Biochemist: A proline in an exposed loop marks this site, offering a small nonpolar ring beside strands bearing aromatic and charged side chains. The target is a NifU N-terminal domain-containing protein from Sporolactobacillus, with this sequence: MRMKMQHTPNPNAMKFTAEHPIFSERVEIFKNSHTDSPLLKHLIELKGIDSLFGYKDFLTICKVPEAAWENLLPLIENEFDHFQQ

The binder is an antibody Fv, starting as: VH: QVQLVQSGAEVKKPGSSVKVSCKASGGTLSNYIVSWVRQAPGQGLEWMGGIDPDLGTTNYAQKFQGRVTITADESTSTAYMELSSLRSEDTAVYYCARGDPIEFRGISLGYGDEVIWGQGTTVTVSS VL: QSALTQPASVSASPGQSITISCTGTSSDVGRFDYVSWYQQHPGKAPKLLIFDVSKRPSGVSHRFSGSKSGNTASLTISGLQAEDEADYYCSSDSISEGYVFGTGTKVTVL

The two are predicted to dock like this:
């Protein structure tokens, strides 16, 4: 799935926007939350990810302060590439 | 369509408080951020703060920290702004606005293409 | 307490194009791609014209366009019409101030 990345005012949060809506309602995933979405489950299980916020056509991924986007972005993009619509 | 309907005009004395309401008619405040913006006569727009009603989290502009309280009641689709210790400089039109959230902790005016505003509430502070 | 800097007024004849500047800092306009533009007619609430620097909501005329370079955002109104006579405000997130509006620009159609 192709996603466009944008910085947010929170340096630990990065917004990823799809070409079409992917969420019908607000989605909030924290570490150890239950979700039926394979994409969200795989993302929240990545080391260094704190939480996920899904809304309409975007997913905002929040990392822990200690993690670096340089290390996380390739893993995140890999999960988007394997996601089936 | 969705409209934000605000409470009526208020005349207040210095030192008192005002509480303005903002109700979503034909829609909801769930899944949105609600912000408050004021405009003094002949002046520009000034952001006061906002709330994510689903989480109850707030963010206030530093100028208003300690004087402003923003709350929401999702069961009635209504947000509230209370400004205390009123002064003549607080005379303004007060607007609510609703926009998309972007993440859990970032509260601003709201994001996206669906930012809508209430009609405004005139608050006059005079002795 | 800083506001984004806009010209106080801009005038042009019908059919002309105008550009309104919105100058901030590296802590707001220069940092984020969340610049919005609002139109406000006298006695009315503001209306969203542009979001995310350059995107138009559904129902907003293609005559309105937005851009940004460095710390300065710009709104261009092409093919100026009488109903475009209004006040225009830019806005941005700010790491130091939360959320900030511009000083406002009165557009007069001659």

Structural biologist: Every structure and effect on binding here is a computed prediction, not a measurement. Numbering runs sequentially along each chain; binder residues carry VH or VL, and unmarked ones belong to the target. Each variant is compared with the reference, the best design so far.

Biochemist: VL Tyr34 packs on that proline, Pro9, and hydrogen-bonds to the His7 backbone. What does VL Tyr34Ile do to predicted affinity?

Structural biologist: It lowers it, leaving no reliable pose. A short, branched isoleucine may lack the reach this position needs.

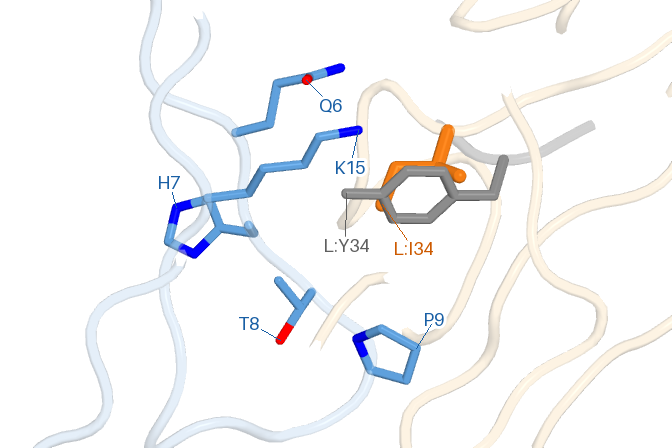
VL Tyr34Ile near His7 and Pro9, with the old side chain gray, the new one orange and target residues blue. Throughout, dashed lines are the polar contacts of just the one model drawn; some don't hold up in repeat predictions, and the text doesn't count them.

Biochemist: VH Arg105, in CDR-H3, has no steady contact. Is VH Arg105Pro expected to be deleterious?

Structural biologist: Yes, and the complex becomes uncertain. Lost contacts cannot explain it, but proline may restrict the loop's backbone.

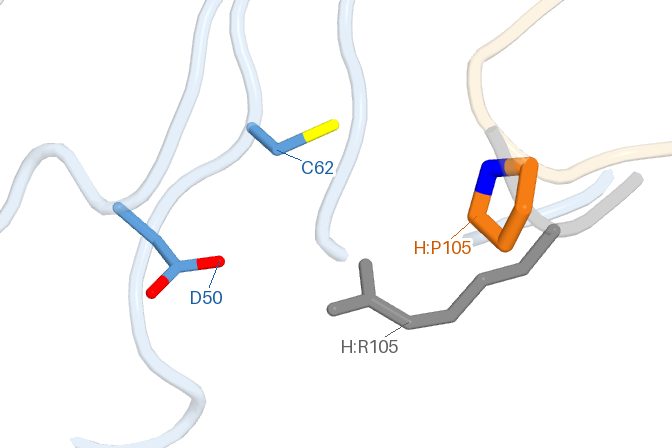
VH Arg105Pro near Asp50 and Cys62.

Biochemist: VH Asp54 forms a salt bridge with Arg26 near the like-charged Glu28, and VH Tyr111 grazes Pro9. How would you classify VH Asp54Ser with VH Tyr111Asp?

Structural biologist: Affinity-reducing, by prediction, with no dependable pose. Losing the salt bridge or trading a ring for a charge could be responsible.

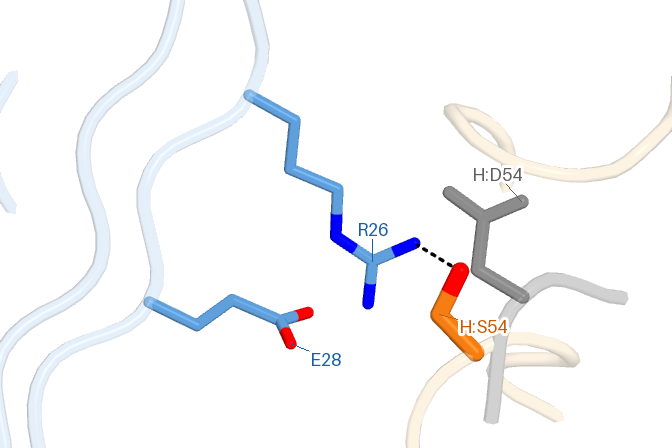
VH Asp54Ser near Arg26 and Glu28.

Biochemist: VH Phe104 lies against Glu28, Phe30, Ser51, Leu52 and Phe53. Is VH Phe104Ile, paired with VL Tyr34Met beside His7 and Pro9, predicted to bind worse?

Structural biologist: No, it is comparable, and the reference stays. The isoleucine keeps Glu28, Phe30 and Phe53, the methionine covers Thr8 and Pro9, and VH Asn31 stops packing on Tyr55. Nonpolar packing may roughly replace what the rings supply.

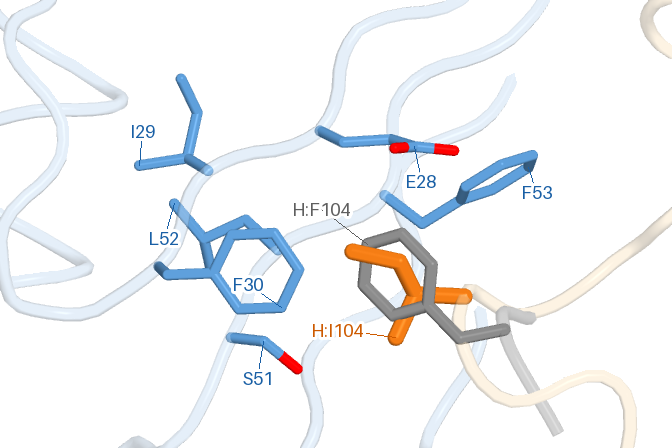
VH Phe104Ile near Glu28, Phe30 and Phe53.

Biochemist: VH Asn31 packs on Tyr55 and makes a backbone hydrogen bond with it, while VH Gly106 has no stable partner. After VH Asn31Ser and VH Gly106Phe, does modelled binding go down?

Structural biologist: Yes, and no clear pose emerges. Serine may cover Tyr55 poorly, though the two substitutions cannot be separated.

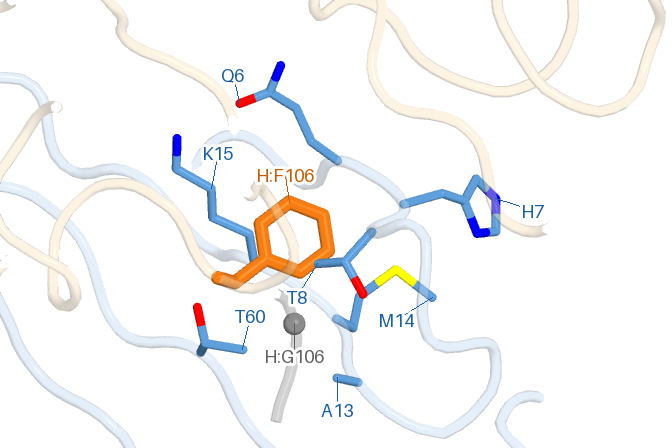
VH Gly106Phe, laid onto the reference pose, near Thr8, Lys15 and Thr60.

Biochemist: What does VH Gly106Phe with VH Arg105Tyr, both at positions without steady contacts, do to predicted affinity?

Structural biologist: It raises it, making this the reference. The tyrosine hydrogen-bonds to Asp50 and rests on Cys62, while the phenylalanine packs on Pro9. VH Glu103 gains Asn10 and Thr60, though VL Tyr34 loses its His7 bond. The rings probably turn an idle stretch of loop into binding surface.

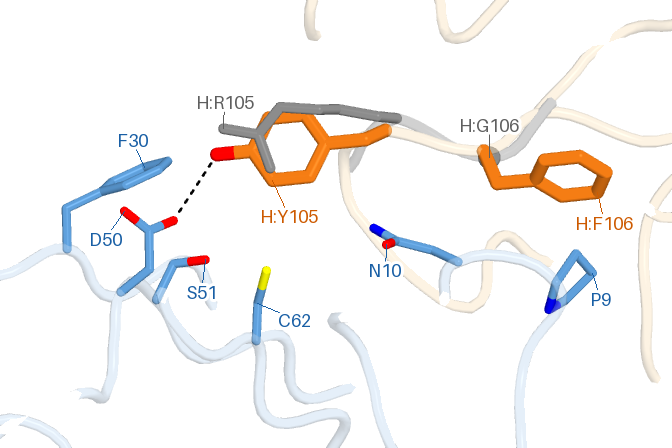
VH Arg105Tyr and VH Gly106Phe near Pro9, Asp50 and Cys62.

Biochemist: VH Pro101 touches Phe53 and Tyr55, and VH Phe104 still spans the patch around Phe30 and Phe53. Is VH Pro101Ala with VH Phe104Ile computed to be deleterious?

Structural biologist: No, it is advantageous and becomes the reference. The alanine keeps Phe53, and the isoleucine keeps Phe30 and Phe53. VL Phe32 gains His7, while VH Asn31 loses Arg26 and VH Ile102 loses Thr8. The contacts do not explain the gain; perhaps smaller residues let the loop settle.

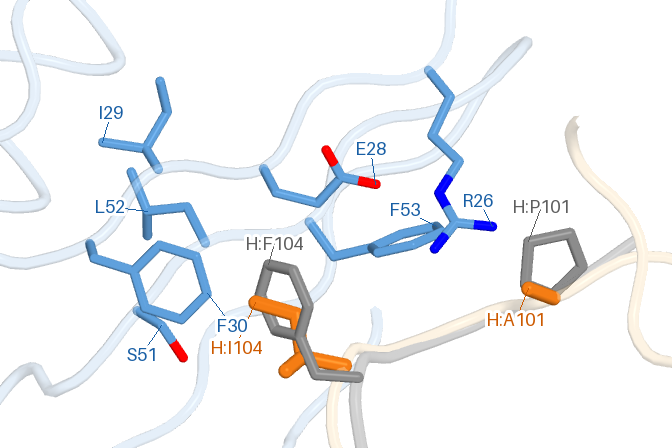
VH Pro101Ala and VH Phe104Ile near Glu28, Phe30 and Phe53.

Biochemist: VH Phe106 sits on Pro9, and VL Tyr34 now hydrogen-bonds to Lys15. How do you classify VH Phe106Thr with VL Tyr34Gly?

Structural biologist: As affinity-reducing in the prediction. Neither new residue holds a contact, the pose shifts, and CDR-H3 loses packing on Lys15, Asn10 and Phe53. Removing both rings probably leaves that side unsupported.

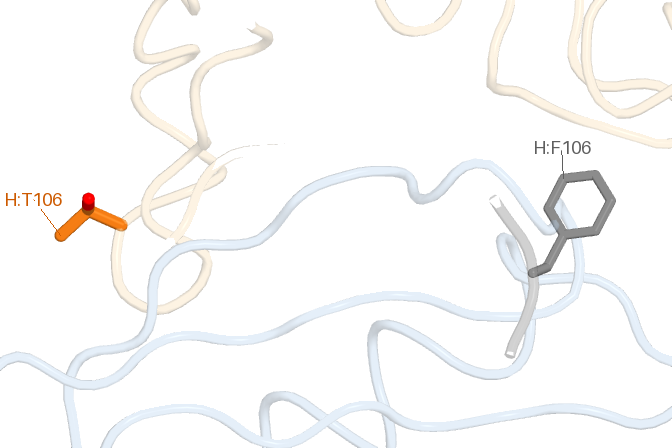
VH Phe106Thr, with the old binder laid onto the new pose and no target residue close enough to draw.

Biochemist: VH Ile104 touches Phe30 and Phe53. Is VH Ile104Val, with VH Phe106Gln at the Pro9 contact, expected to bind worse than the reference?

Structural biologist: Yes, far worse, with no trustworthy pose. Valine is shorter and glutamine polar, so both nonpolar contacts may suffer.

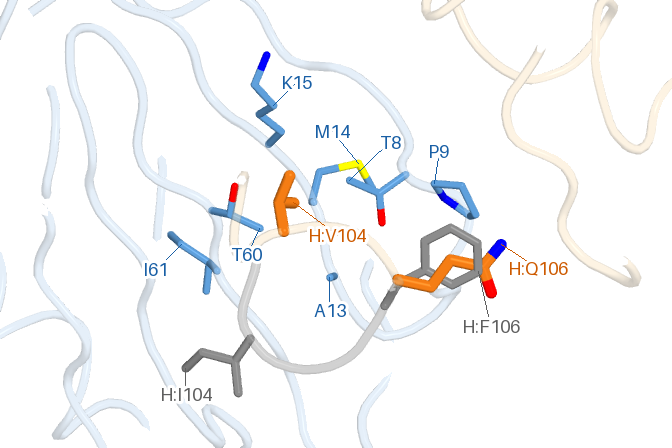
VH Ile104Val and VH Phe106Gln, laid onto the reference pose, near Pro9, Ala13 and Thr60.

Biochemist: VH Ile102 packs on Lys15 and Phe58, with a backbone hydrogen bond to Thr60; VH Tyr111 only brushes Pro9. After VH Ile102Ala and VH Tyr111Met, does predicted binding fall?

Structural biologist: Yes, steeply, and the pose is unresolved. Alanine could leave a gap over Lys15 and Phe58, although the lost tyrosine may also matter.

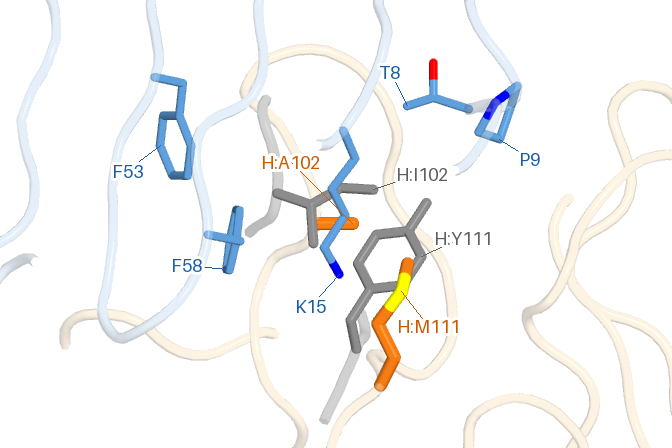
VH Ile102Ala and VH Tyr111Met near Pro9, Lys15 and Phe58.

Biochemist: VH Ala101 touches Phe53, and VH Tyr105 engages Asp50 and Cys62. What do VH Ala101Gly and VH Tyr105Phe do to modelled affinity?

Structural biologist: They lower it sharply, leaving no convincing pose. Phenylalanine lacks the hydroxyl to bond with Asp50, and glycine may loosen the loop; either could be the cause.

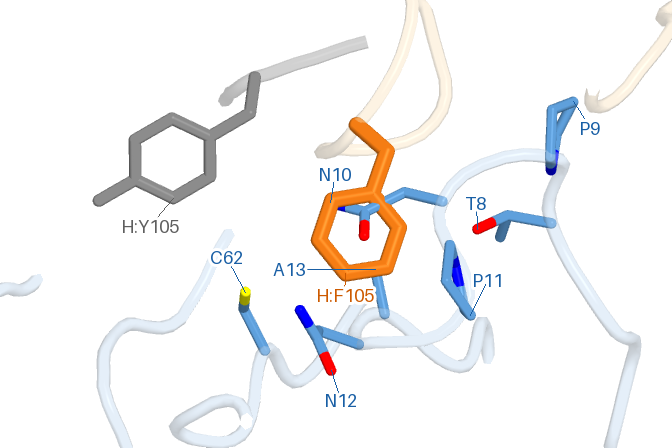
VH Tyr105Phe, laid onto the reference pose, near Pro9, Asn10 and Cys62.

Biochemist: VL Phe32 lies along His7, Thr8 and Pro9. Is VL Phe32Leu predicted to be deleterious?

Structural biologist: No, it is advantageous, and this is the new reference. Leucine packs only on Pro9 here, so added contact is not the explanation. It may fit the loop more comfortably.

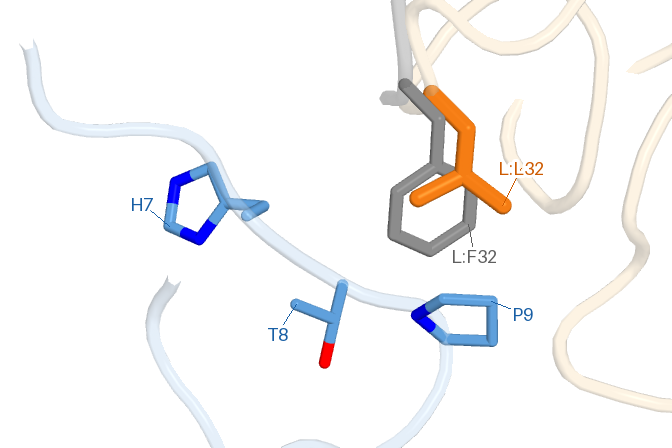
VL Phe32Leu near His7, Thr8 and Pro9.

Biochemist: VH Ile102 now touches Thr8, Lys15 and Phe58, while VL Tyr34 merely skims Gln6, His7, Pro9 and Lys15. Where does VH Ile102Tyr with VL Tyr34Met belong?

Structural biologist: It is predicted to enhance affinity, and both carry forward. The tyrosine keeps those contacts and the Thr60 backbone bond, and adds Pro9. The methionine packs on Gln6 and Thr8. VH Tyr111 gains Phe58 and Lys15, hydrogen-bonding to the lysine, though VH Glu103 stops packing on Asn10. Together they seem to fill the space between loop and strands better.

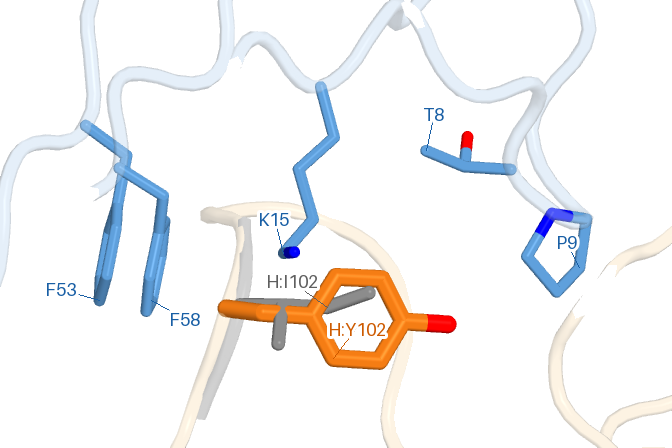
VH Ile102Tyr near Thr8, Pro9, Lys15 and Phe58.

Biochemist: VH Ile104 currently contacts Glu28, Phe30 and Phe53. Is the reversion VH Ile104Phe computed to bind worse?

Structural biologist: Yes, much worse, and the pose is no longer credible. Earlier designs accommodate phenylalanine, so the remodelled loop may have lost room for it.

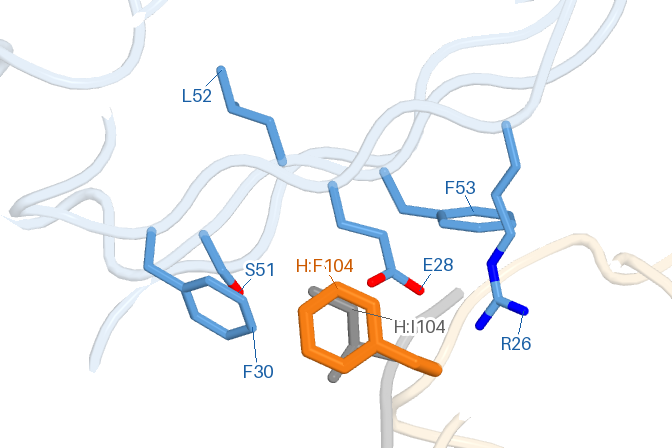
VH Ile104Phe near Glu28, Phe30 and Phe53.

Biochemist: VH Glu103 packs on Thr60, and VL Asp52 hydrogen-bonds to Gln6. With VH Glu103Asp and VL Asp52Glu, does expected binding drop?

Structural biologist: Yes. Both new residues make only glancing contacts. VH Tyr111 loses Phe58 and VL Met34 loses Thr8, although VH Leu55 gains Glu28. The charges are unchanged, so side-chain length probably matters.

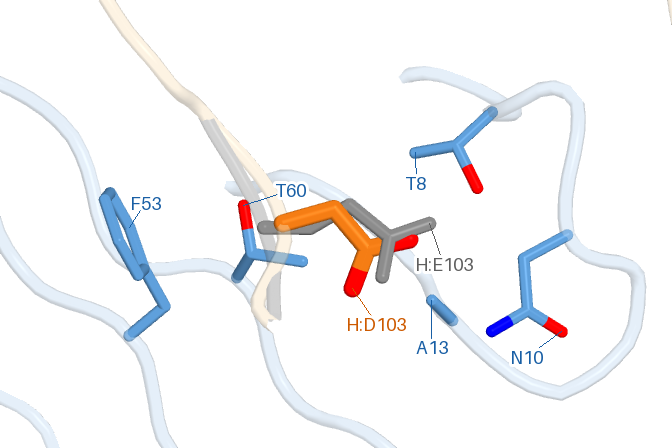
VH Glu103Asp near Asn10, Ala13, Phe53 and Thr60.

Biochemist: VH Asp54 still pairs with Arg26, and VH Tyr111 hydrogen-bonds to Lys15 while packing on it and Phe58. What do VH Asp54Tyr and VH Tyr111Phe do to predicted affinity?

Structural biologist: They lower it greatly. The new tyrosine packs on Arg26 and Glu28 without a salt bridge; the phenylalanine keeps its packing but loses the hydrogen bond. The missing polar contacts, or bulk beside Arg26, may be responsible.

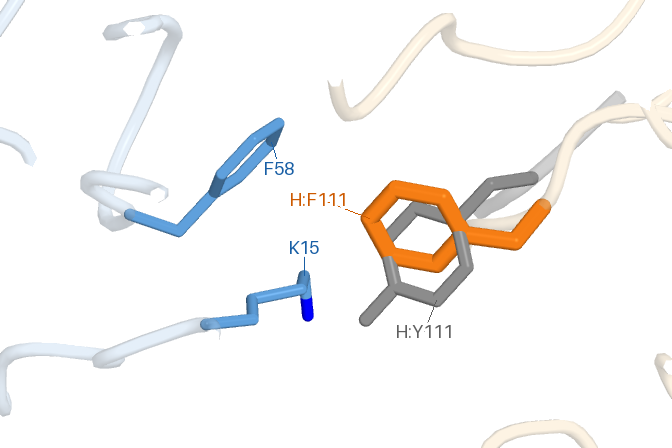
VH Tyr111Phe near Lys15 and Phe58.

Biochemist: Is VH Asp54Ser alone, at that Arg26 salt bridge, expected to be deleterious?

Structural biologist: No, it is neutral, and the reference stands. Serine hardly reaches Arg26, but shedding the repulsion with Glu28 may compensate. That hints that the two losses involving this position owe more to changing VH Tyr111, or to tyrosine's bulk at VH 54.

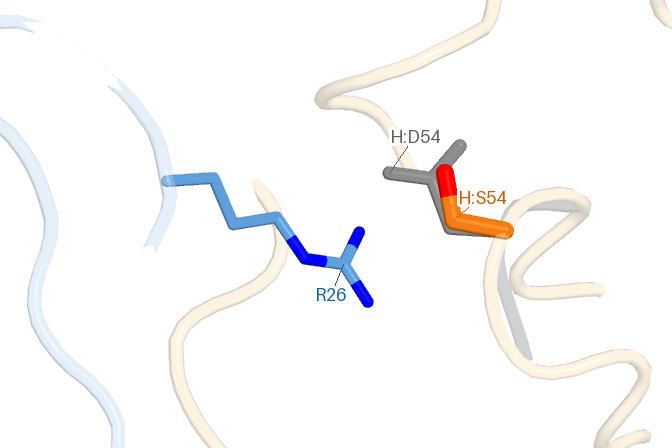
VH Asp54Ser near Arg26.

Biochemist: Which design is best overall?

Structural biologist: The one carrying VH Pro101Ala, Ile102Tyr, Phe104Ile, Arg105Tyr and Gly106Phe, with VL Phe32Leu and Tyr34Met. It is predicted to bind far better than the start, with moderate confidence in its interface. Its sequence is: VH: QVQLVQSGAEVKKPGSSVKVSCKASGGTLSNYIVSWVRQAPGQGLEWMGGIDPDLGTTNYAQKFQGRVTITADESTSTAYMELSSLRSEDTAVYYCARGDAYEIYFISLGYGDEVIWGQGTTVTVSS VL: QSALTQPASVSASPGQSITISCTGTSSDVGRLDMVSWYQQHPGKAPKLLIFDVSKRPSGVSHRFSGSKSGNTASLTISGLQAEDEADYYCSSDSISEGYVFGTGTKVTVL

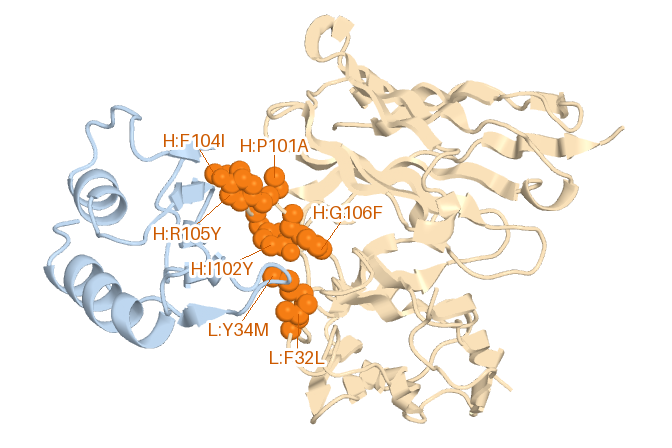
The whole final complex, with the target pale blue, the binder pale orange and changed side chains as orange spheres.

Biochemist: So what does this target want from a binder?

Structural biologist: The predictions favor a CDR-H3 that covers the strands with well-sized nonpolar groups: alanine at VH 101 on Phe53, isoleucine at VH 104 on Phe30 and Phe53, and tyrosine at VH 102 between Pro9, Lys15 and Phe58. They favor tyrosines at VH 105 and VH 111 to hydrogen-bond with Asp50 and Lys15. The stretch from Gln6 to Pro9 suits VH Phe106, VL Leu32 and VL Met34. Acidic VH residues meet Arg26 and Lys56 throughout, though the VH Asp54 charge looks dispensable.

The predictions disfavor proline at VH 105, isoleucine at VL 34, and phenylalanine at VH 104 in the remodelled loop. Shrinking VH Ile102 or VH Phe106, removing those tyrosine hydroxyls, and resizing VH Glu103 or VL Asp52 also look risky, but that evidence comes from paired substitutions.